# Shaping an antibody Fv against a YlmC/YmxH sporulation protein

The target is a bacterial YlmC/YmxH family sporulation protein, or possibly one domain of it: MGCSINELKSKEVINVSDGKRLGFVKDIEVDTDDARLLAITVPGEGGIFARGRDIKIPWACIEHIGDDLIIVNMKNLTPRN

The starting binder is an antibody Fv: VH: QVQLQQSGPELVKPGASVKMSCKASGYDFTYSFMGWVKQRTGQGLEWIGEILAYNGFTYYNEKFKDKATLTADKSSNTAYMQLSSLTSEDSAVYFCARIVVGQGHRTFYWGQGTTVTVSS VL: DIELTQSPASLSASVGETVTITCRASGNIYGLLAWYQQKQGKSPQLLVYKASNLADGVPSRFSGSGSGTQYSLKINSLQPEDFGSYYCQHSLGANDYTFGGGTKLEIK

This is the structural model for those sequences.
Amino acid sequence: MGCSINELKSKEVINVSDGKRLGFVKDIEVDTDDARLLAITVPGEGGIFARGRDIKIPWACIEHIGDDLIIVNMKNLTPRN
Amino acid sequence: QVQLQQSGPELVKPGASVKMSCKASGYDFTYSFMGWVKQRTGQGLEWIGEILAYNGFTYYNEKFKDKATLTADKSSNTAYMQLSSLTSEDSAVYFCARIVVGQGHRTFYWGQGTTVTVSS
Amino acid sequence: DIELTQSPASLSASVGETVTITCRASGNIYGLLAWYQQKQGKSPQLLVYKASNLADGVPSRFSGSGSGTQYSLKINSLQPEDFGSYYCQHSLGANDYTFGGGTKLEIK
């Protein structure tokens, strides 16, 4: 089952290792040799209010692409207290 | 087709607790947020909080964090809200809502509501 | 925190009239505004999302508009079934869900 880039960019990214909402997909990275998705880019916690550099999430960290959400697991994205 | 079926009305005493349910079907319950909203008679809508059923992550409106507890059961596609230490101010209709997400916008698809009446 | 102020709080109109309800945000919400209709004794139903997009099944006599801090819902050729309350709603960032105070529409 395929997903258009526009559909993918409509989804909110949730990091389940720390519970943070990382915003909506902003950009993707593709291997042009075999048309393989390498990563997605998100603004990070705060959504459109996020400050600092975008966060690049490797494909391997994506656990599920649902109707509304993309579930990722990125250890050490934000240290837990 | 998305359906949200909430549990029936509750008549409870002050100081008690009540737990209501919202059974979901027709969409990706485990990987979607379920929200909860309060509406007192003749009054507006108040956001309570939301839960991601996948791992139980919750986000609460600060006003309700000591009043409401959200849980979910993935195997039965059911979300729960418990209200504690009930007072007359807690008498209201409580809606569950599937939070529909797209392009930076979050909107609600609502259940039918559960009426809670706190009466001495 | 963003607050939403709806006006008017209530309004009466006759069938066939055109009415406009407004929602003012205390800061820029970037068009991320939804409108809901709630008939008495029922749950709210989505009418408009992202300021101007009609939800599936909503009659074309409903339209939304606005940007920045000013938004409106227009109902052309008012019908008897349009009686009820209308709420605007926004969500920005994490855990930032806000509803307007509502507008009660009464049919004369």

The site centres on target strands that carry hydrophobic I14, L69 and I71 alongside polar E12, R21, E63 and H64. Nearby loops contribute V16, F24, I48, F49 and the acidic pair D67 and D68. Binder residues are marked heavy or light, unmarked residues belong to the target, and numbering runs sequentially along each chain rather than following an antibody scheme.

Every structure and binding effect here is computed, and nothing has been measured. Each trial starts from the best design so far and is compared with it.

## The light-chain edge and CDR-H3

What does light Y30→F do in CDR-L1, where the tyrosine rests against I48? Predicted binding stays about the same, so the replacement is not kept. The phenylalanine reaches both I48 and F49, while heavy Q103 leaves S10. The hydroxyl seems dispensable beside this hydrophobic loop.

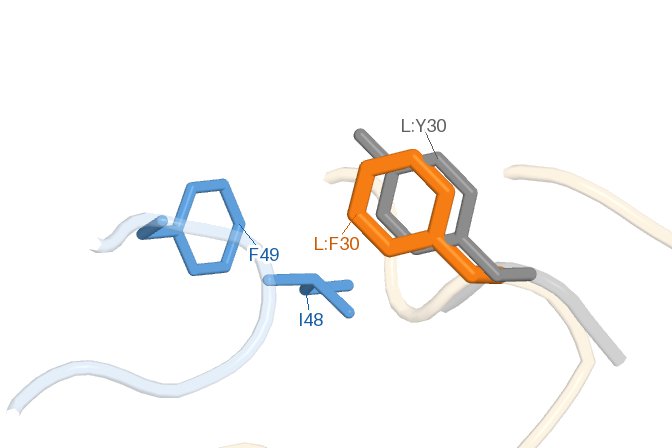
Light Y30→F beside I48 and F49, with the old side chain gray, the new one orange and target residues blue. In every panel, a dashed line is a polar contact in that particular model; the description keeps to bonds found in a majority of the models.

How does heavy I99→L / light L92→D fare, when the isoleucine in CDR-H3 only grazes D68 and the leucine in CDR-L3 lies against F49? The pair ranks about level and is set aside. Heavy L99 remains peripheral, and light D92 and L32 both meet I48, with the aspartate also touching F49. Heavy Y31 loses I71 and heavy Q103 loses S10. Tolerance of a charge here suggests that this hydrophobic edge is undemanding, though the replacements could offset each other.

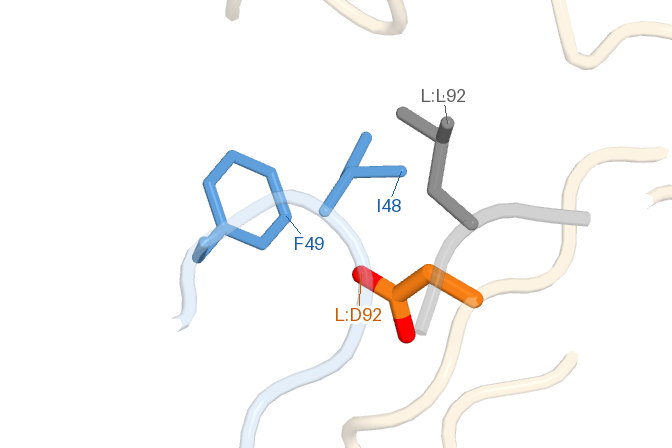
Light L92→D with target I48 and F49.

What about heavy G104→R / R106→A in CDR-H3? The glycine brushes F24, and the arginine forms a salt bridge with E12 while sitting near the positive R21. The pair is predicted to improve binding and becomes the best design so far.

Neither new residue holds a steady target contact. Instead, heavy S32 gains a hydrogen bond to D68, heavy V100 takes over from heavy V101 against D68, and heavy N55 meets V16. Relieving repulsion with R21 may outweigh the lost salt bridge, or the loop may simply settle better. Neither replacement can be credited alone.

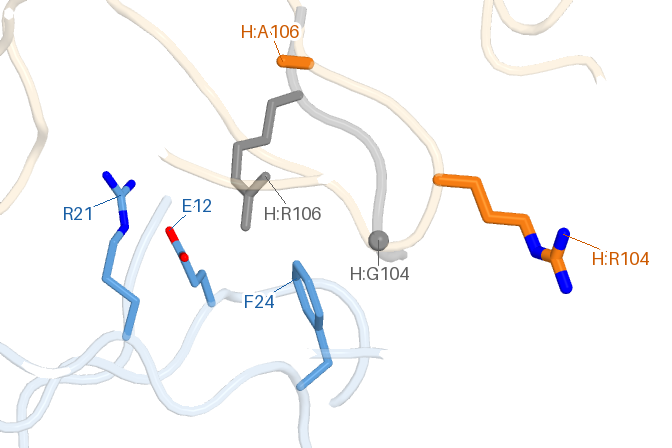
Heavy G104→R / R106→A with target E12, R21 and F24.

## The heavy loops over the target's strands

Does ring bulk matter in heavy F33→L, where the CDR-H1 phenylalanine presses on I14, R21 and L69? The leucine version ranks higher and is carried forward. It keeps I14 and L69 but releases R21, and heavy L52 moves onto I14. A smaller hydrophobic side chain probably fits this patch more comfortably, even though hydrogen bonds from heavy D28 to H64 and light N95 to R21 disappear.

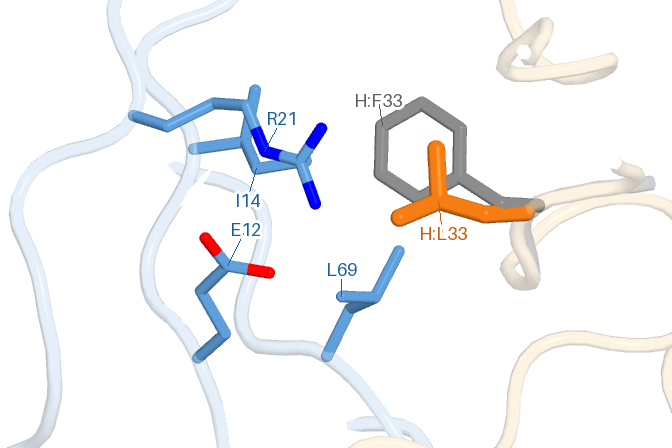
Heavy F33→L among target E12, I14, R21 and L69.

What follows from adding positive charge with heavy S32→R / N55→K? The CDR-H1 serine hydrogen-bonds to D68, and the CDR-H2 asparagine leans on V16. Predicted binding falls sharply, and the pair is dropped. Heavy R32 forms salt bridges with D67 and D68, and heavy K55 stays on V16, but heavy R98 loses its own bridge to D68. The new arginine may displace an established partner, although the lysine could share the blame.

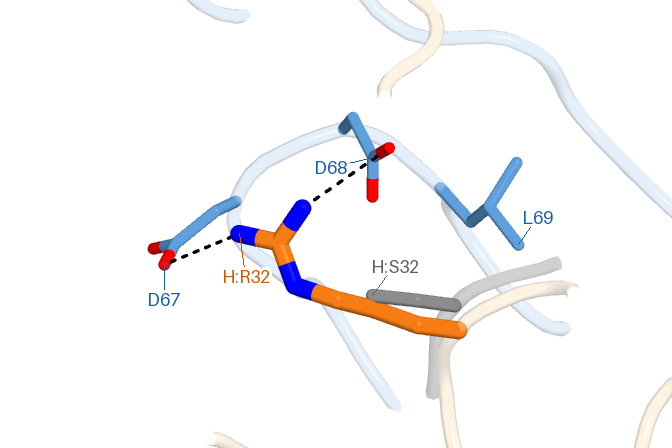
Heavy S32→R with target D67, D68 and L69.

How does the interface take heavy Y59→L / G102→Y? The CDR-H2 tyrosine hydrogen-bonds to the G19 backbone and lies against G19 and R21, while the CDR-H3 glycine skims S10 and F24. This design ranks far lower and is discarded. Its pose is too uncertain for new contacts to be read. Leucine cannot supply the tyrosine's hydrogen bond, and replacing glycine restricts the loop, so either could contribute.

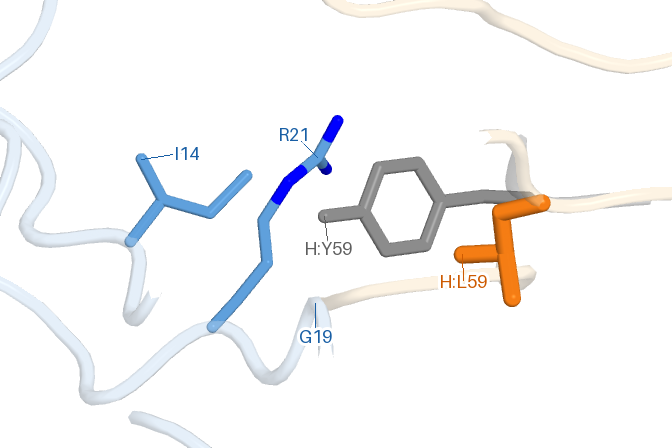
Heavy Y59→L with target I14, G19 and R21.

## CDR-H3 and the neighbouring light loops

What happens with light N95→L in CDR-L3, where the asparagine now only brushes R21? The replacement is predicted to boost binding and joins the best design so far. Leucine settles against R21, whose long hydrocarbon stem plausibly suits a nonpolar neighbour better than a loosely engaged amide. Heavy D28 regains H64 and heavy Q103 meets F24, while heavy L52 leaves I14 and heavy F57 leaves V16.

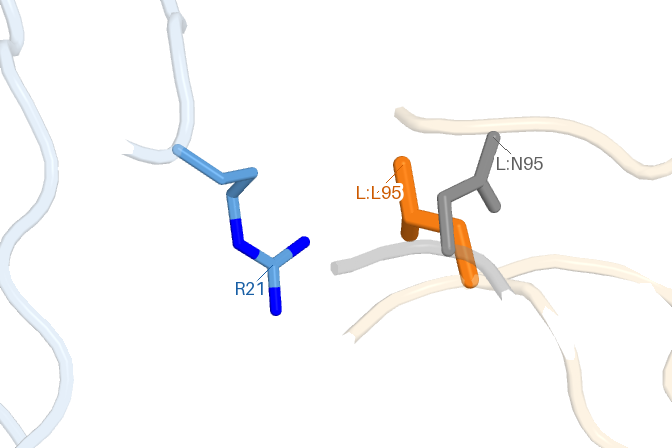
Light N95→L beside target R21.

What does an extra carbon do in heavy V101→I, where the CDR-H3 valine sits against E12? It is predicted to impair binding, so valine stays. Isoleucine keeps E12, reaches F24 and makes a backbone hydrogen bond to D68. However, heavy S32 and V100 lose D68, and heavy D28 loses H64. The added bulk appears to shift the loop at the expense of its neighbours.

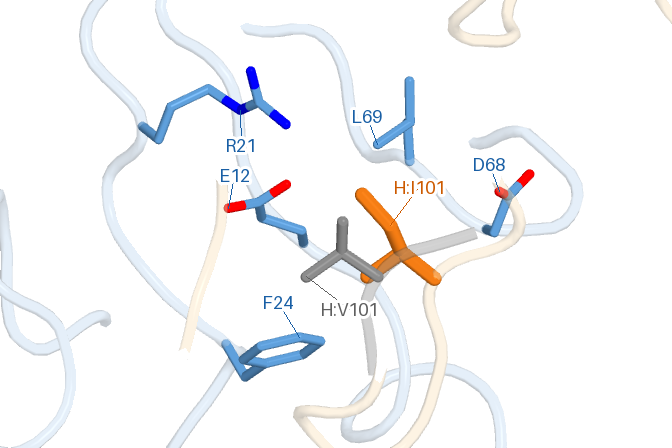
Heavy V101→I with target E12, R21, F24, D68 and L69.

Does light L32→Y matter at a CDR-L1 position with no lasting target contact? The ranking hardly moves, and leucine is retained. Tyrosine makes no steady contact either, which probably explains the indifference.

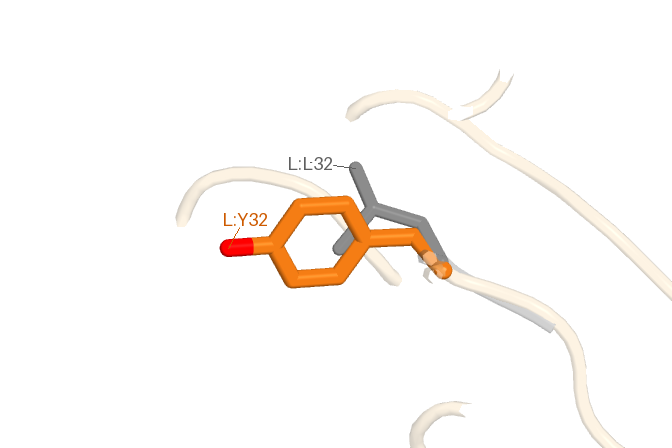
Light L32→Y, with no target residue close enough to be drawn.

What comes of heavy V100→A, which shortens the CDR-H3 side chain lying against D68? The design ranks lower and is not kept. Alanine scarcely reaches D68, and heavy V101 moves from E12 to D68 and F24. The hydrogen bonds of heavy D28 and S32 vanish too. The valine likely acts as a spacer that positions the loop.

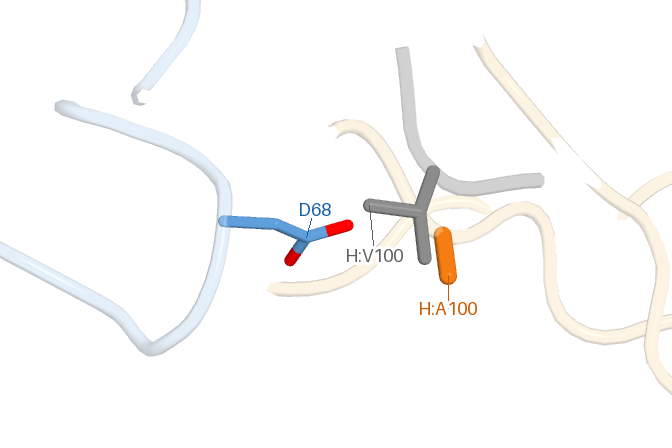
Heavy V100→A beside target D68.

How about heavy G102→D, at the CDR-H3 glycine that just skims F24? Aspartate is predicted to diminish binding greatly and is rejected. It only grazes S10, while heavy D28 and S32 lose their hydrogen bonds and heavy L33 leaves I14. Such distant losses suggest that the loop relies on glycine's small size or backbone freedom.

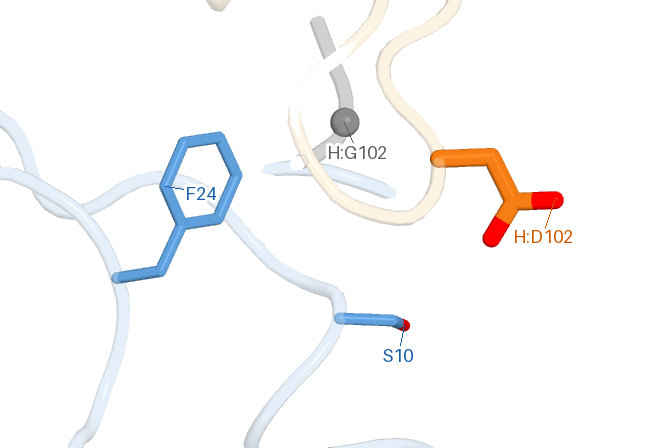
Heavy G102→D with target S10 and F24.

## The aromatic residues of CDR-H1 and CDR-H2

What is the effect of heavy Y31→F, where the ring rests on H64? Predicted binding is essentially unchanged, and tyrosine stays. Phenylalanine makes the same contact, so the ring seems sufficient without its hydroxyl.

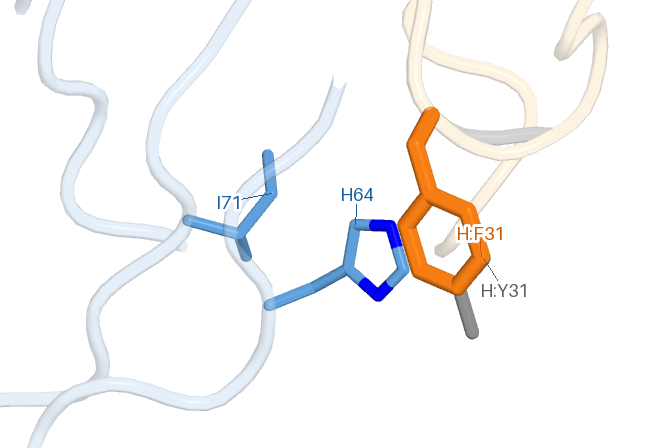
Heavy Y31→F with target H64 and I71.

And the reverse exchange, heavy F57→Y, on a ring that covers D18 and G19? It ranks about the same and is not adopted. Tyrosine preserves the packing and adds a hydrogen bond to the D18 backbone. That bond may do little more than replace one with water.

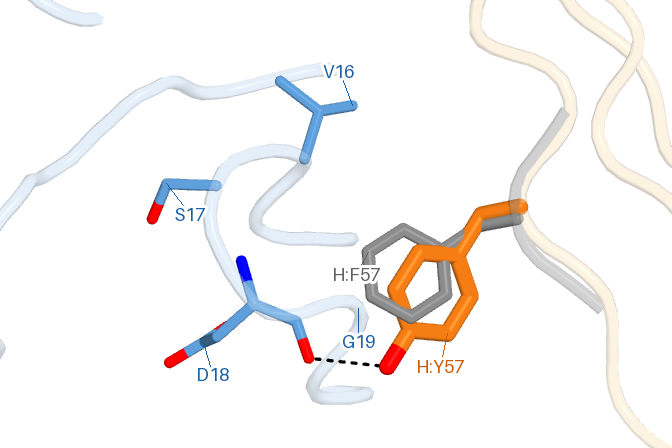
Heavy F57→Y along target V16, S17, D18 and G19.

How does heavy Y54→R fare, given that the tyrosine lies across V16 and I71 and hydrogen-bonds to E63? The replacement is predicted to impair binding severely, so it is dropped. Arginine keeps V16 and forms a salt bridge with E63, but gives up I71. Heavy S32, R98 and V100 all lose their hold on D68. Tyrosine probably suits this spot because it serves the hydrophobic surface and the acid together.

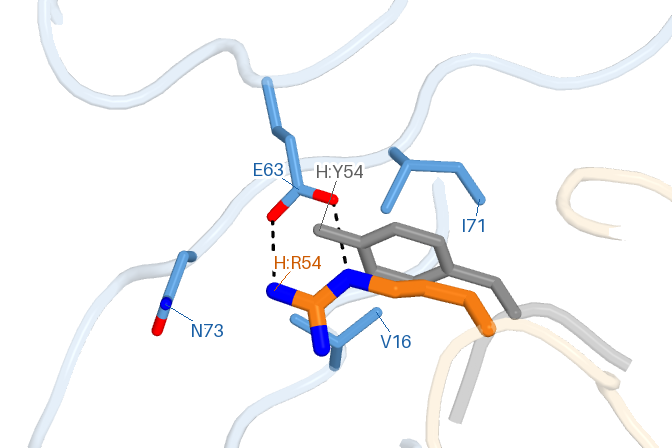
Heavy Y54→R with target V16, E63, I71 and N73.

## The CDR-H3 loop near F24

What does heavy G102→Y do by itself, replacing the glycine at the edge of F24? It ranks lower, and glycine stays. The ring finds no steady partner, heavy D28 and S32 lose their hydrogen bonds, and heavy L33 leaves I14. This resembles the aspartate result and again points to loop shape. The earlier pairing with heavy Y59→L fell further, hinting that losing that tyrosine has its own cost, though the background differed.

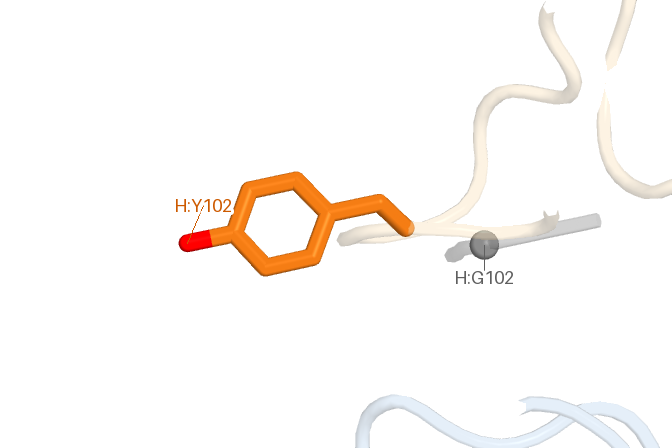
Heavy G102→Y, with the old binder laid onto the new pose and no target residue close enough to be drawn.

What if that same lightly touching glycine takes a positive charge, as heavy G102→K? Lysine is predicted to diminish binding and is not kept. It hydrogen-bonds to the D67 backbone but approaches the similarly charged K11, while heavy V101 leaves E12 and heavy Q103 leaves F24. Repulsion may contribute, but with acidic, aromatic and basic residues all ranking lower, the loss of glycine is the likelier common cause.

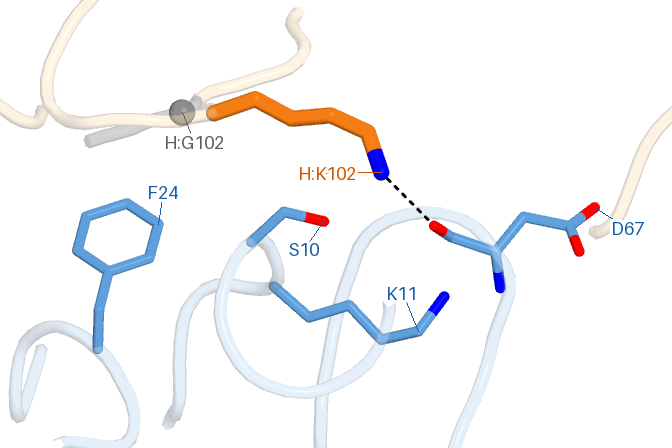
Heavy G102→K with target S10, K11, F24 and D67.

How does heavy G102→M / light Y97→D turn out, when the glycine skims F24 and the CDR-L3 tyrosine grazes R21? The pair ranks far lower and is discarded. Neither new residue holds a target contact, so the aspartate gains no bridge to R21. Heavy S32 and V100 lose D68 as heavy V101 moves onto it. This fits the glycine's sensitivity, but the two effects cannot be separated.

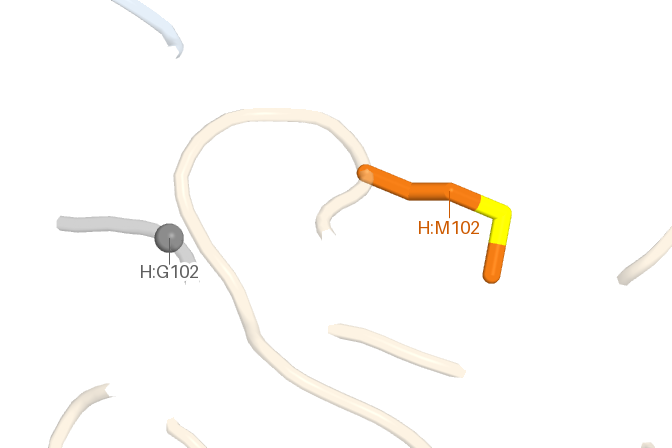
Heavy G102→M, with the old binder laid onto the new pose and no target residue close enough to be drawn.

## What this target wants

The best design overall carries heavy F33→L / G104→R / R106→A and light N95→L. It ranks far higher than the start, with a confidently predicted interface.

Its sequence is: VH: QVQLQQSGPELVKPGASVKMSCKASGYDFTYSLMGWVKQRTGQGLEWIGEILAYNGFTYYNEKFKDKATLTADKSSNTAYMQLSSLTSEDSAVYFCARIVVGQRHATFYWGQGTTVTVSS VL: DIELTQSPASLSASVGETVTITCRASGNIYGLLAWYQQKQGKSPQLLVYKASNLADGVPSRFSGSGSGTQYSLKINSLQPEDFGSYYCQHSLGALDYTFGGGTKLEIK

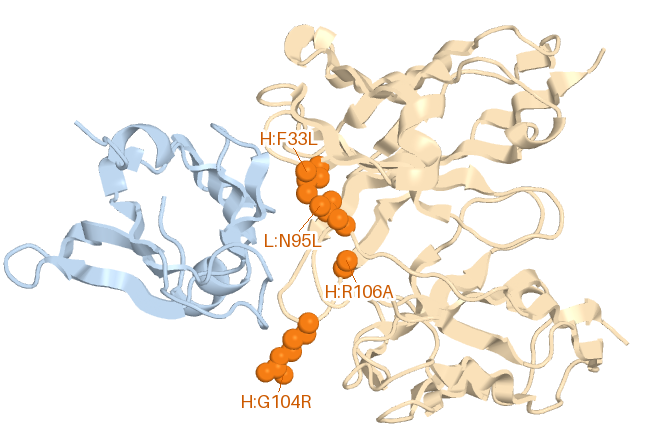
The whole final complex, with the target pale blue, the binder pale orange and side chains that differ from the start as orange spheres.

The predictions favor fitted hydrophobic packing on the strands: leucine at heavy 33 over I14 and L69, and tyrosine at heavy 54 spanning V16, I71 and E63. Around R21, they favor leucine at light 95, alongside the heavy E50 salt bridge and heavy Y59, which also bonds to the G19 backbone. Arginine at heavy 104 and alanine at heavy 106 are supported only as a pair.

At D68, the favored arrangement combines a hydrogen bond from heavy S32, a salt bridge from heavy R98 and packing from heavy V100. Valine at heavy 101 and glycine at heavy 102 appear to keep that loop in place. The periphery is more forgiving, accepting either phenylalanine or tyrosine at heavy 31, heavy 57 and light 30.

The predictions argue against resizing the valines at heavy 100 and 101, adding a side chain at heavy 102, or chasing the target's acids with arginines that disturb existing contacts. On this surface, a new salt bridge or hydrogen bond is not enough to improve predicted binding.